# Redesigning a minibinder against a STAS/SEC14 domain-containing protein

The target is a STAS/SEC14 domain-containing protein from Chloroflexota.

Target sequence: MTVTLTPTSLPYVYRMNWDANPDENDVRLAFIQIEERLNNSQKPVDIIVDITSNPRFPMRTTINGAARVNQHSMMGDWVVIGGNRAAQLIARSMNLFGKNNIYWYQTETEAFNHFEQNRKADGIR

Starting binder: MKEEKKKEKKEIIKEYRELLKEAIKEKDEEQQVLFSLFLAILTGNKKAAKKYKKKAKKEFDPKAVDFLFNAFKAIN

Structure prediction before any mutation:
């Protein structure tokens, strides 16, 4: 649909792809899919949030879903790519509040480098 | 680290003020309420925070609003 969850080449890293005009149901279903991955995972799951299409998304449903999922013990890093100034500022604000697991980057390459650095530091992923 | 967070907080407040001005200009009610709430919490304006928390519960899930409110409040 307009918000999809796809695996990446990195284990336990999934890409949440956003089209320009997702509806509330698409967003809700995408967060349910993330929750299913978290429930079935033995290791932290990282999510790349790809909003490079600069979508007009339902703010209510997105905030509700993200807040619920972010409380899960297996939720790892959120790495946001693109979006408008508001999306960038929200990601920075959430990082400031002790959820230091939310990052923003301009490009997919920068996001990938984030995970490569973390994998080297951890030695496990 | 604490001094860097204070500096970052001041920058975030400035940017939310700019975004709020733009949301007002564009008549985006959801963003106006959300950014006003965040600003009220970040600046310690308890009266405004209570006002915008109520307004936000009309626009967003009340449970999500409570979560965000408590998260932003904890930084202070």
């Amino acid at each position: 649909m307009t918000v999809t969850l796809t695996p990446t080449s990195l284990p336990y890293v999934y890409r949440m792809n956003w089209d320009a005009n997702p509806d509330e149901n698409d967003v809700r279903l995408a967060f349910i899919q993330i929750e299913e991955r978290l429930n079935n995972s033995q290791k932290p799951v990282d999510i790349i949030v790809d909003i490079t299409s600069n979508p007009r998304f339902p703010m209510r449903t997105t905030i509700n879903g993200a807040a619920r999922v972010n409380q899960h013990s297996m939720m790892g890093d959120w790495v946001v790519i693109g979006g408008n100034r508001a999306a960038q500022l929200i990601a920075r604000s959430m990082n400031l509040f002790g959820k230091n697991n939310i990052y923003w980057y301009q490009t997919e390459t920068e996001a990938f480098n984030h995970f490569e650095q973390n994998r080297k530091a951890d030695g496990i992923r | 680290m604490k001094e860097e967070k204070k500096k970052e907080k001041k920058e975030i407040i400035k940017e939310y003020r700019e975004l709020l001005k733009e949301a007002i200009k564009e008549k985006d009610e959801e963003q106006q309420v959300l950014f006003s709430l965040f600003l009220a919490i970040l600046t310690g304006n308890k009266k405004a925070a209570k006002k915008y928390k109520k307004k936000a519960k009309k626009e967003f899930d009340p449970k999500a609003v409570d979560f965000l409110f408590n998260a932003f409040k904890a930084i202070n």

All structures and binding effects here are computed, not measured, so they may be mistaken.

## Design 1: E8L

What happens when leucine replaces Glu8 in the binder's first helix?

Result: Computed binding is about the same, so the starting design stays. Glu8 forms a salt bridge with the target's Arg92 and touches its Leu96. Leucine keeps only the Leu96 contact, suggesting that the bridge is dispensable or that nonpolar contact compensates.

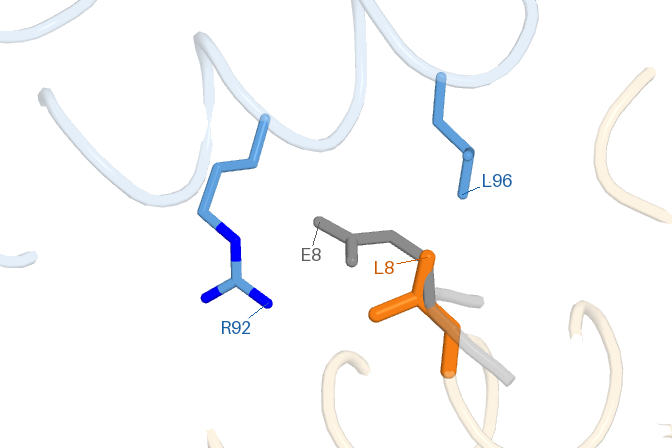
E8L, with the old side chain in gray, the new one in orange, and target Arg92 and Leu96 in blue. These views use one predicted model apiece and draw its polar contacts as dashes; the text counts only contacts that most of the models share.

## Design 2: I12E

What does glutamate do in place of Ile12, one turn further along?

Result: The model finds this design far less likely to bind. Ile12 rests against target Leu89, while the variant has no reliable bound structure. A charge probably sits poorly against that nonpolar side chain.

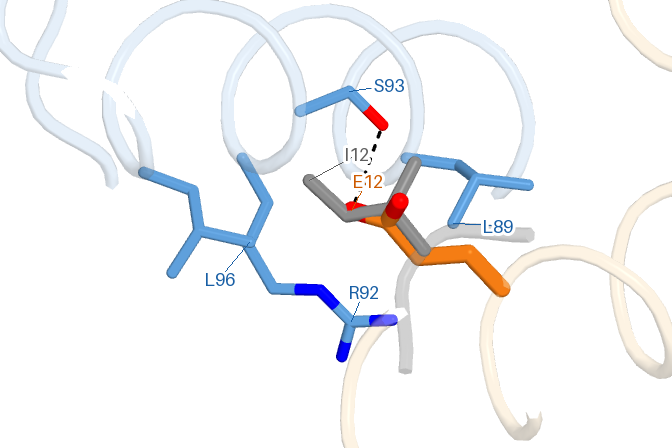
I12E beside target Leu89, Arg92, Ser93 and Leu96.

## Design 3: E18D and F35I

How do a shorter acid in helix 1 and a smaller hydrophobic residue in helix 2 fare?

Result: The pair underperforms in silico. Binder Glu18 loses its salt bridge to target Arg85, plausibly because aspartate lacks the reach. Isoleucine also gives up Phe35's faint contact with target Ala86. Either loss could be responsible.

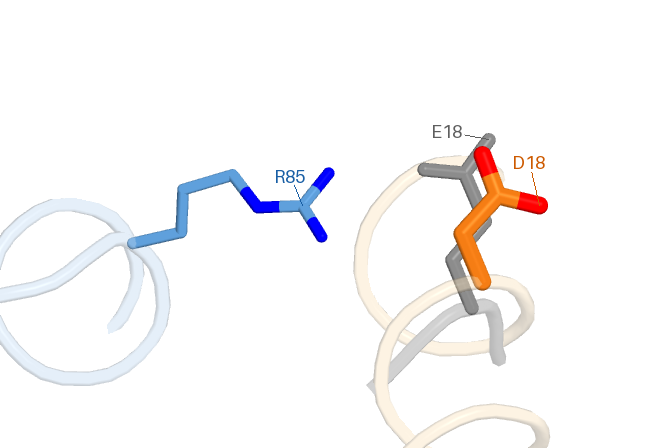
E18D beside target Arg85.

## Design 4: I12L and L19F

What if two hydrophobic residues in helix 1 change shape?

Result: Computed binding goes down sharply. The original residues cover target Arg85, Ala86 and Leu89, but the variant cannot be placed with confidence. Both replacements are nonpolar, so shape may matter at one or both sites.

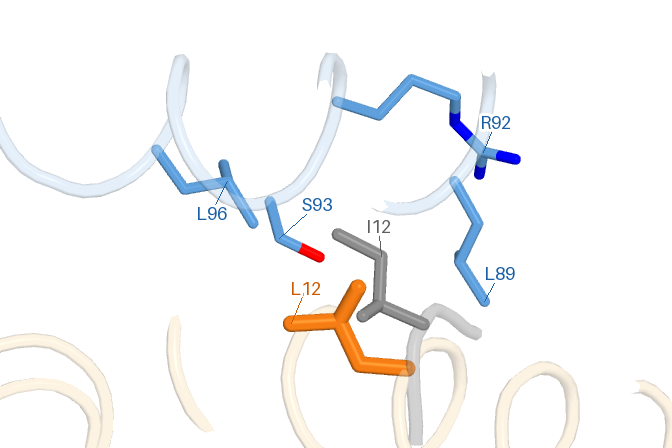
I12L beside target Leu89, Arg92, Ser93 and Leu96.

## Design 5: F67A and F72W

What comes of removing one ring from helix 4 and enlarging another?

Result: Predicted binding holds roughly level. Binder Phe67 touches target Ala67, and Phe72 meets target Ser93 and Met94; neither replacement makes lasting contact. New contacts elsewhere, including binder Phe38 against target Ser93, may compensate. The changes are not kept.

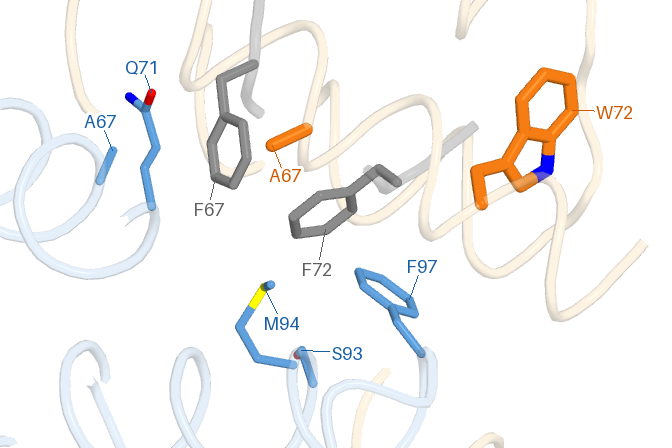
F67A and F72W with target Ala67, Gln71, Ser93, Met94 and Phe97.

## Design 6: K9V, Y16F, F67I and F72I

How does the binder respond to fewer polar groups in helix 1 and two isoleucines in helix 4?

Result: It is expected to be a weaker binder. Without Tyr16's hydroxyl, the ring keeps target Leu89 but loses its hydrogen bond and packing with Ser93. That is a plausible cost, though not an isolated one. Binder Val9 grazes target Leu96, Ile67 adds target Gln71, and Ile72 trades target Ser93 and Met94 for Phe97.

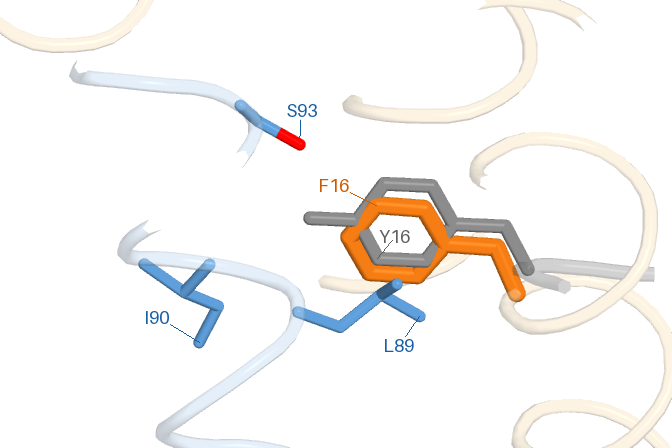
Y16F beside target Leu89, Ile90 and Ser93.

## Design 7: I12F, Q31L, D61E and F72W

What about larger side chains in helices 1 and 4, leucine in helix 2 and a longer loop acid?

Result: The combination is computed to be strongly unfavorable. The original residues touch target Leu89, Met59, Asn64, Ser93 and Met94. With no dependable structure for the variant, no single change can be blamed.

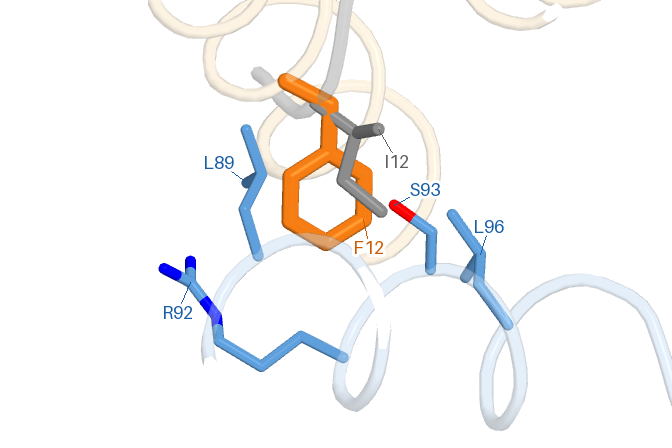
I12F beside target Leu89, Arg92, Ser93 and Leu96.

## Design 8: E30W

What does tryptophan do in place of Glu30 in helix 2?

Result: Computed binding goes up, making this the best design so far. Glutamate only brushes target Met59 and Arg60, whereas tryptophan lies against both. Its broad ring probably suits methionine's nonpolar chain and arginine's flat, charged tip. Binder Glu59 also gains a salt bridge to target Arg60.

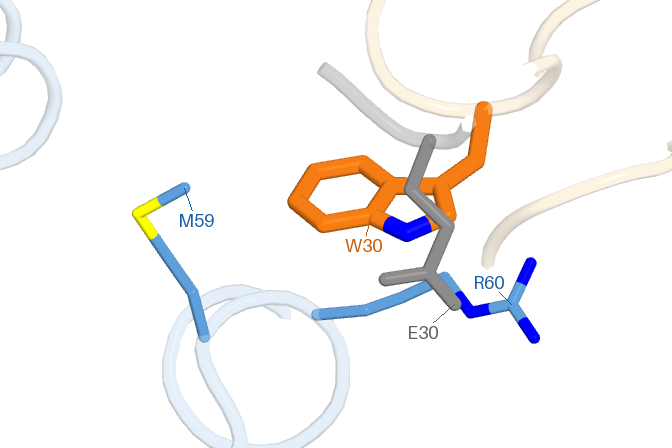
E30W beside target Met59 and Arg60.

## Design 9: F67Y

With Trp30 carried forward, what does adding a hydroxyl to Phe67 in helix 4 do?

Result: The model sees little difference, and phenylalanine stays. Tyrosine keeps the contacts with target Ala67, Asn70 and Met94, reaches Gln71 and hydrogen-bonds to Asn70. Losses elsewhere, including binder Leu42 against target Phe97, may offset this.

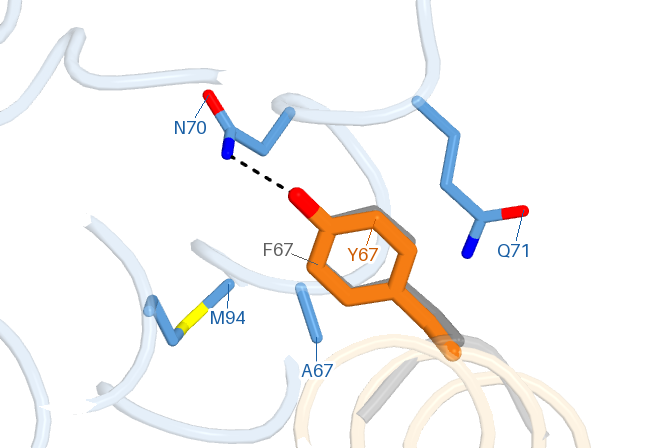
F67Y among target Ala67, Asn70, Gln71 and Met94.

## Design 10: E8S and E59K

What if glutamates in helices 1 and 3 become serine and lysine?

Result: A much weaker binder is expected, and no convincing complex emerges. The glutamates pair with target Arg92 and Arg60, respectively. Since design 1 tolerates losing the first bridge, repulsion between binder Lys59 and target Arg60 is the likelier cause, though serine may contribute.

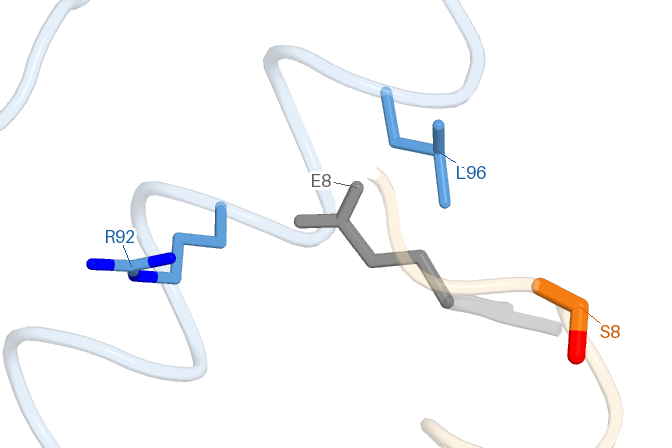
E8S beside target Arg92 and Leu96.

## Design 11: E18N, L19A, A64L and F67L

How do two shorter side chains in helix 1 combine with two leucines in helix 4?

Result: The design underperforms badly in silico, leaving its placement uncertain. It removes a charge that pairs with target Arg85 and trims the leucine covering target Arg85, Ala86 and Leu89. The helix 4 changes, near target Ala67, could also matter.

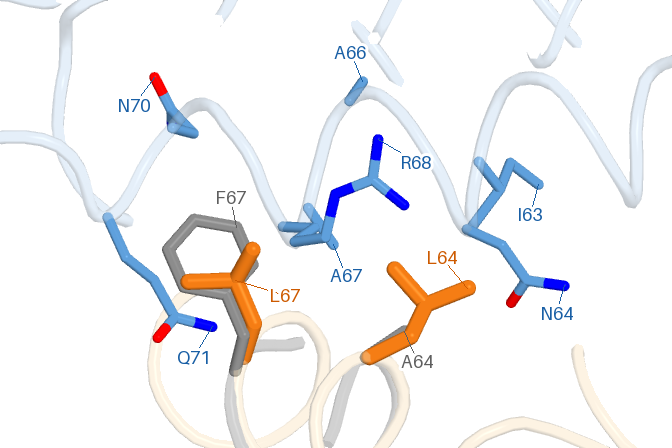
F67L and A64L laid onto the earlier design's pose, near target Asn64, Ala67 and Asn70.

## Design 12: K63V and N70K

What follows when helix 4 loses one lysine and gains another?

Result: The model rates binding more likely, and both changes join the best design so far. Lys63 only skims target Gln71, while valine settles against target Arg68 and Gln71. Binder Asp61 gains a salt bridge to that arginine, perhaps helped by the removal of a nearby positive charge. Binder position 70 makes no lasting contact before or after, though its effect is not tested separately.

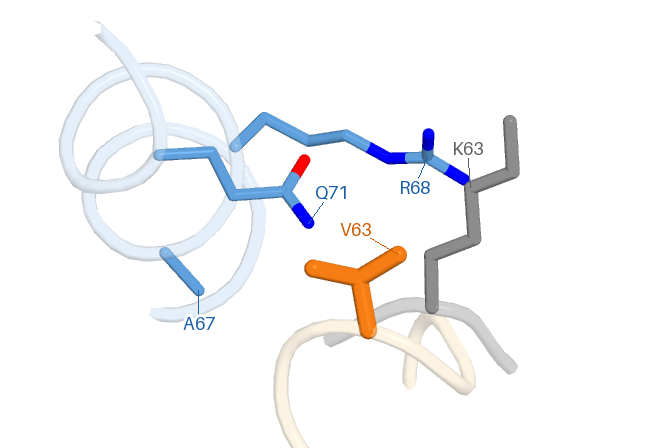
K63V beside target Ala67, Arg68 and Gln71.

## Design 13: E29K and Q31F

What do a lysine and a phenylalanine do on either side of binder Trp30?

Result: Computed binding falls steeply. Phe31 meets target Met59 more fully than glutamine does, and position 29 stays off the interface. However, binder Glu59 loses its salt bridge and backbone hydrogen bond to target Arg60. The added bulk or reversed charge may disturb this patch.

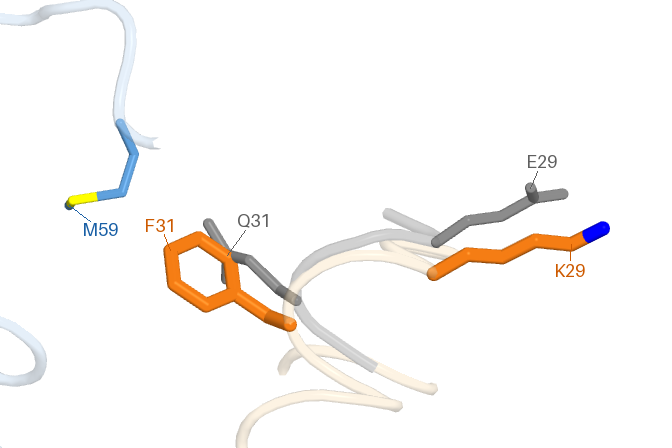
Q31F and E29K with target Met59.

## Design 14: D61N

What if Asp61, in the loop before helix 4, becomes its neutral counterpart?

Result: This change is computed to be highly unfavorable. Asp61 touches target Asn64 and Arg68, with a backbone hydrogen bond to the first and a salt bridge to the second. Asparagine holds none of these despite its similar size, suggesting that the charge anchors the loop.

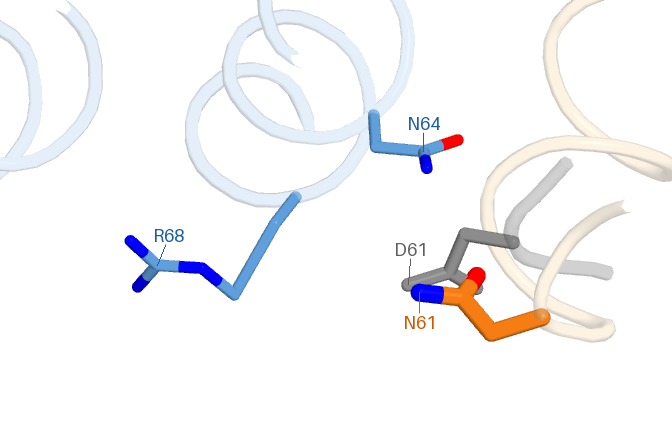
D61N beside target Asn64 and Arg68.

## Design 15: I12F, E59Q, L68V and A71G

How does a ring in helix 1 fare alongside an amide in helix 3 and smaller residues in helix 4?

Result: This version outperforms the best design so far in silico and replaces it. Phe12 keeps isoleucine's contacts with target Leu89 and Ser93 and adds Arg92 and Leu96. Gln59 swaps the salt bridge to target Arg60 for a hydrogen bond.

Val68 still touches target Met94, while Gly71 leaves it and grazes Phe97. Binder Phe38 now reaches target Ser93, Met94 and Phe97, perhaps using the freed space. I12F also appears in design 7, so it does not guarantee a gain, and the credit belongs to the set.

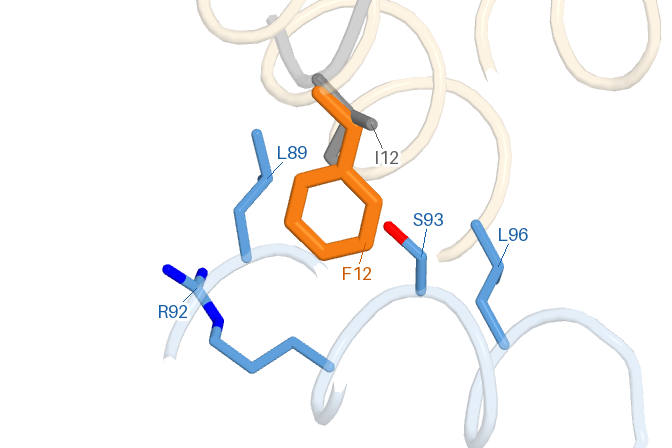
I12F among target Leu89, Arg92, Ser93 and Leu96.

## Design 16: E8D, E15P, L42H and F67A

What happens with aspartate and proline in helix 1, histidine in helix 2 and alanine in helix 4?

Result: Binding becomes far less likely by the model, with no trustworthy complex. Glu8 only brushes target Leu96, but Glu15 lies against target Leu89, and proline may distort its helix. The other changes remove nonpolar groups that meet target Phe97, Met94, Lys99 and Ile102.

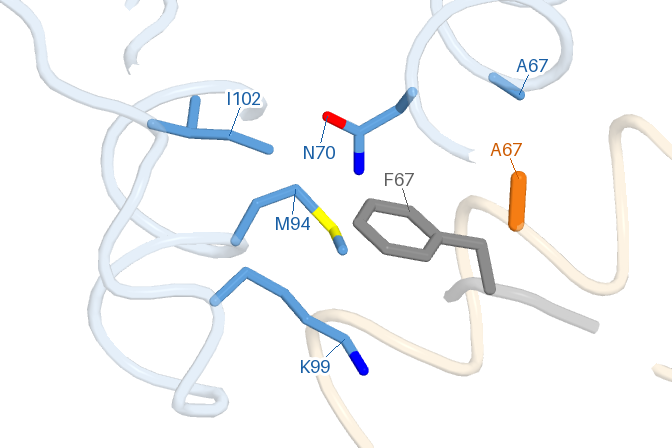
F67A laid onto the earlier design's pose, near target Met94, Lys99 and Ile102.

## Design 17: E8D and L19D

What do two aspartates do in helix 1?

Result: The design is expected to bind much more weakly, and its position on the target is unresolved. Leu19 covers target Arg85 and Ala86, while Glu8 hardly engages Leu96. Even beside an arginine, an acid may be a poor substitute for leucine's packing, although E8D could share the blame.

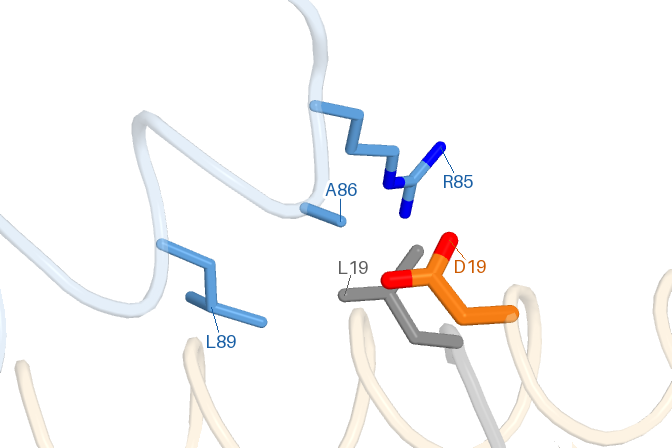
L19D beside target Arg85, Ala86 and Leu89.

## The final design

Design 15 is the best overall and is predicted to bind far better than the start. It carries I12F, E30W, E59Q, K63V, L68V, N70K and A71G.

Final sequence: MKEEKKKEKKEFIKEYRELLKEAIKEKDEWQQVLFSLFLAILTGNKKAAKKYKKKAKKQFDPVAVDFVFKGFKAIN

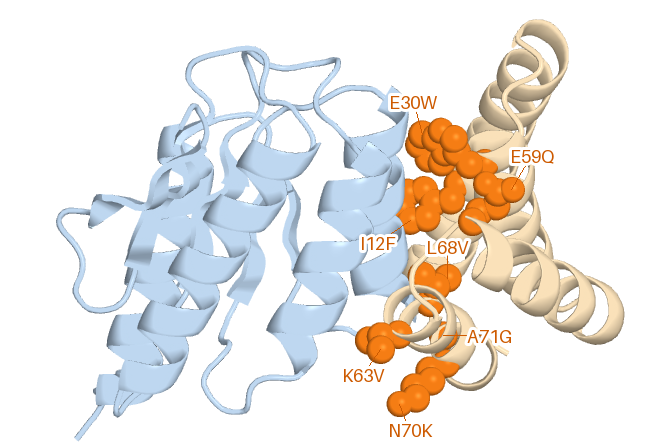
The final complex, with the target pale blue, the binder pale orange and side chains that differ from the start as orange spheres.

## What this target wants from a binder

The predictions favor hydrophobic cover along the target helix running from Arg85 to Phe97, supplied by binder Phe12, Tyr16, Leu19, Phe38 and Leu42, with Tyr16 also hydrogen-bonding to target Ser93. They also favor a large aromatic at binder position 30, against target Met59 and Arg60, and probably a small nonpolar residue at 63.

Target arginines call for acidic or polar partners: binder Glu18 and Glu22 for Arg85, glutamate or glutamine at 59 for Arg60 and, most clearly, Asp61 for Arg68. Binder positions 8 and 67 tolerate some variation.

The predictions argue directly against an acid at binder position 12 or neutralizing Asp61. Combined changes also suggest avoiding replacements for Leu19, proline in helix 1 and lysine facing target Arg60.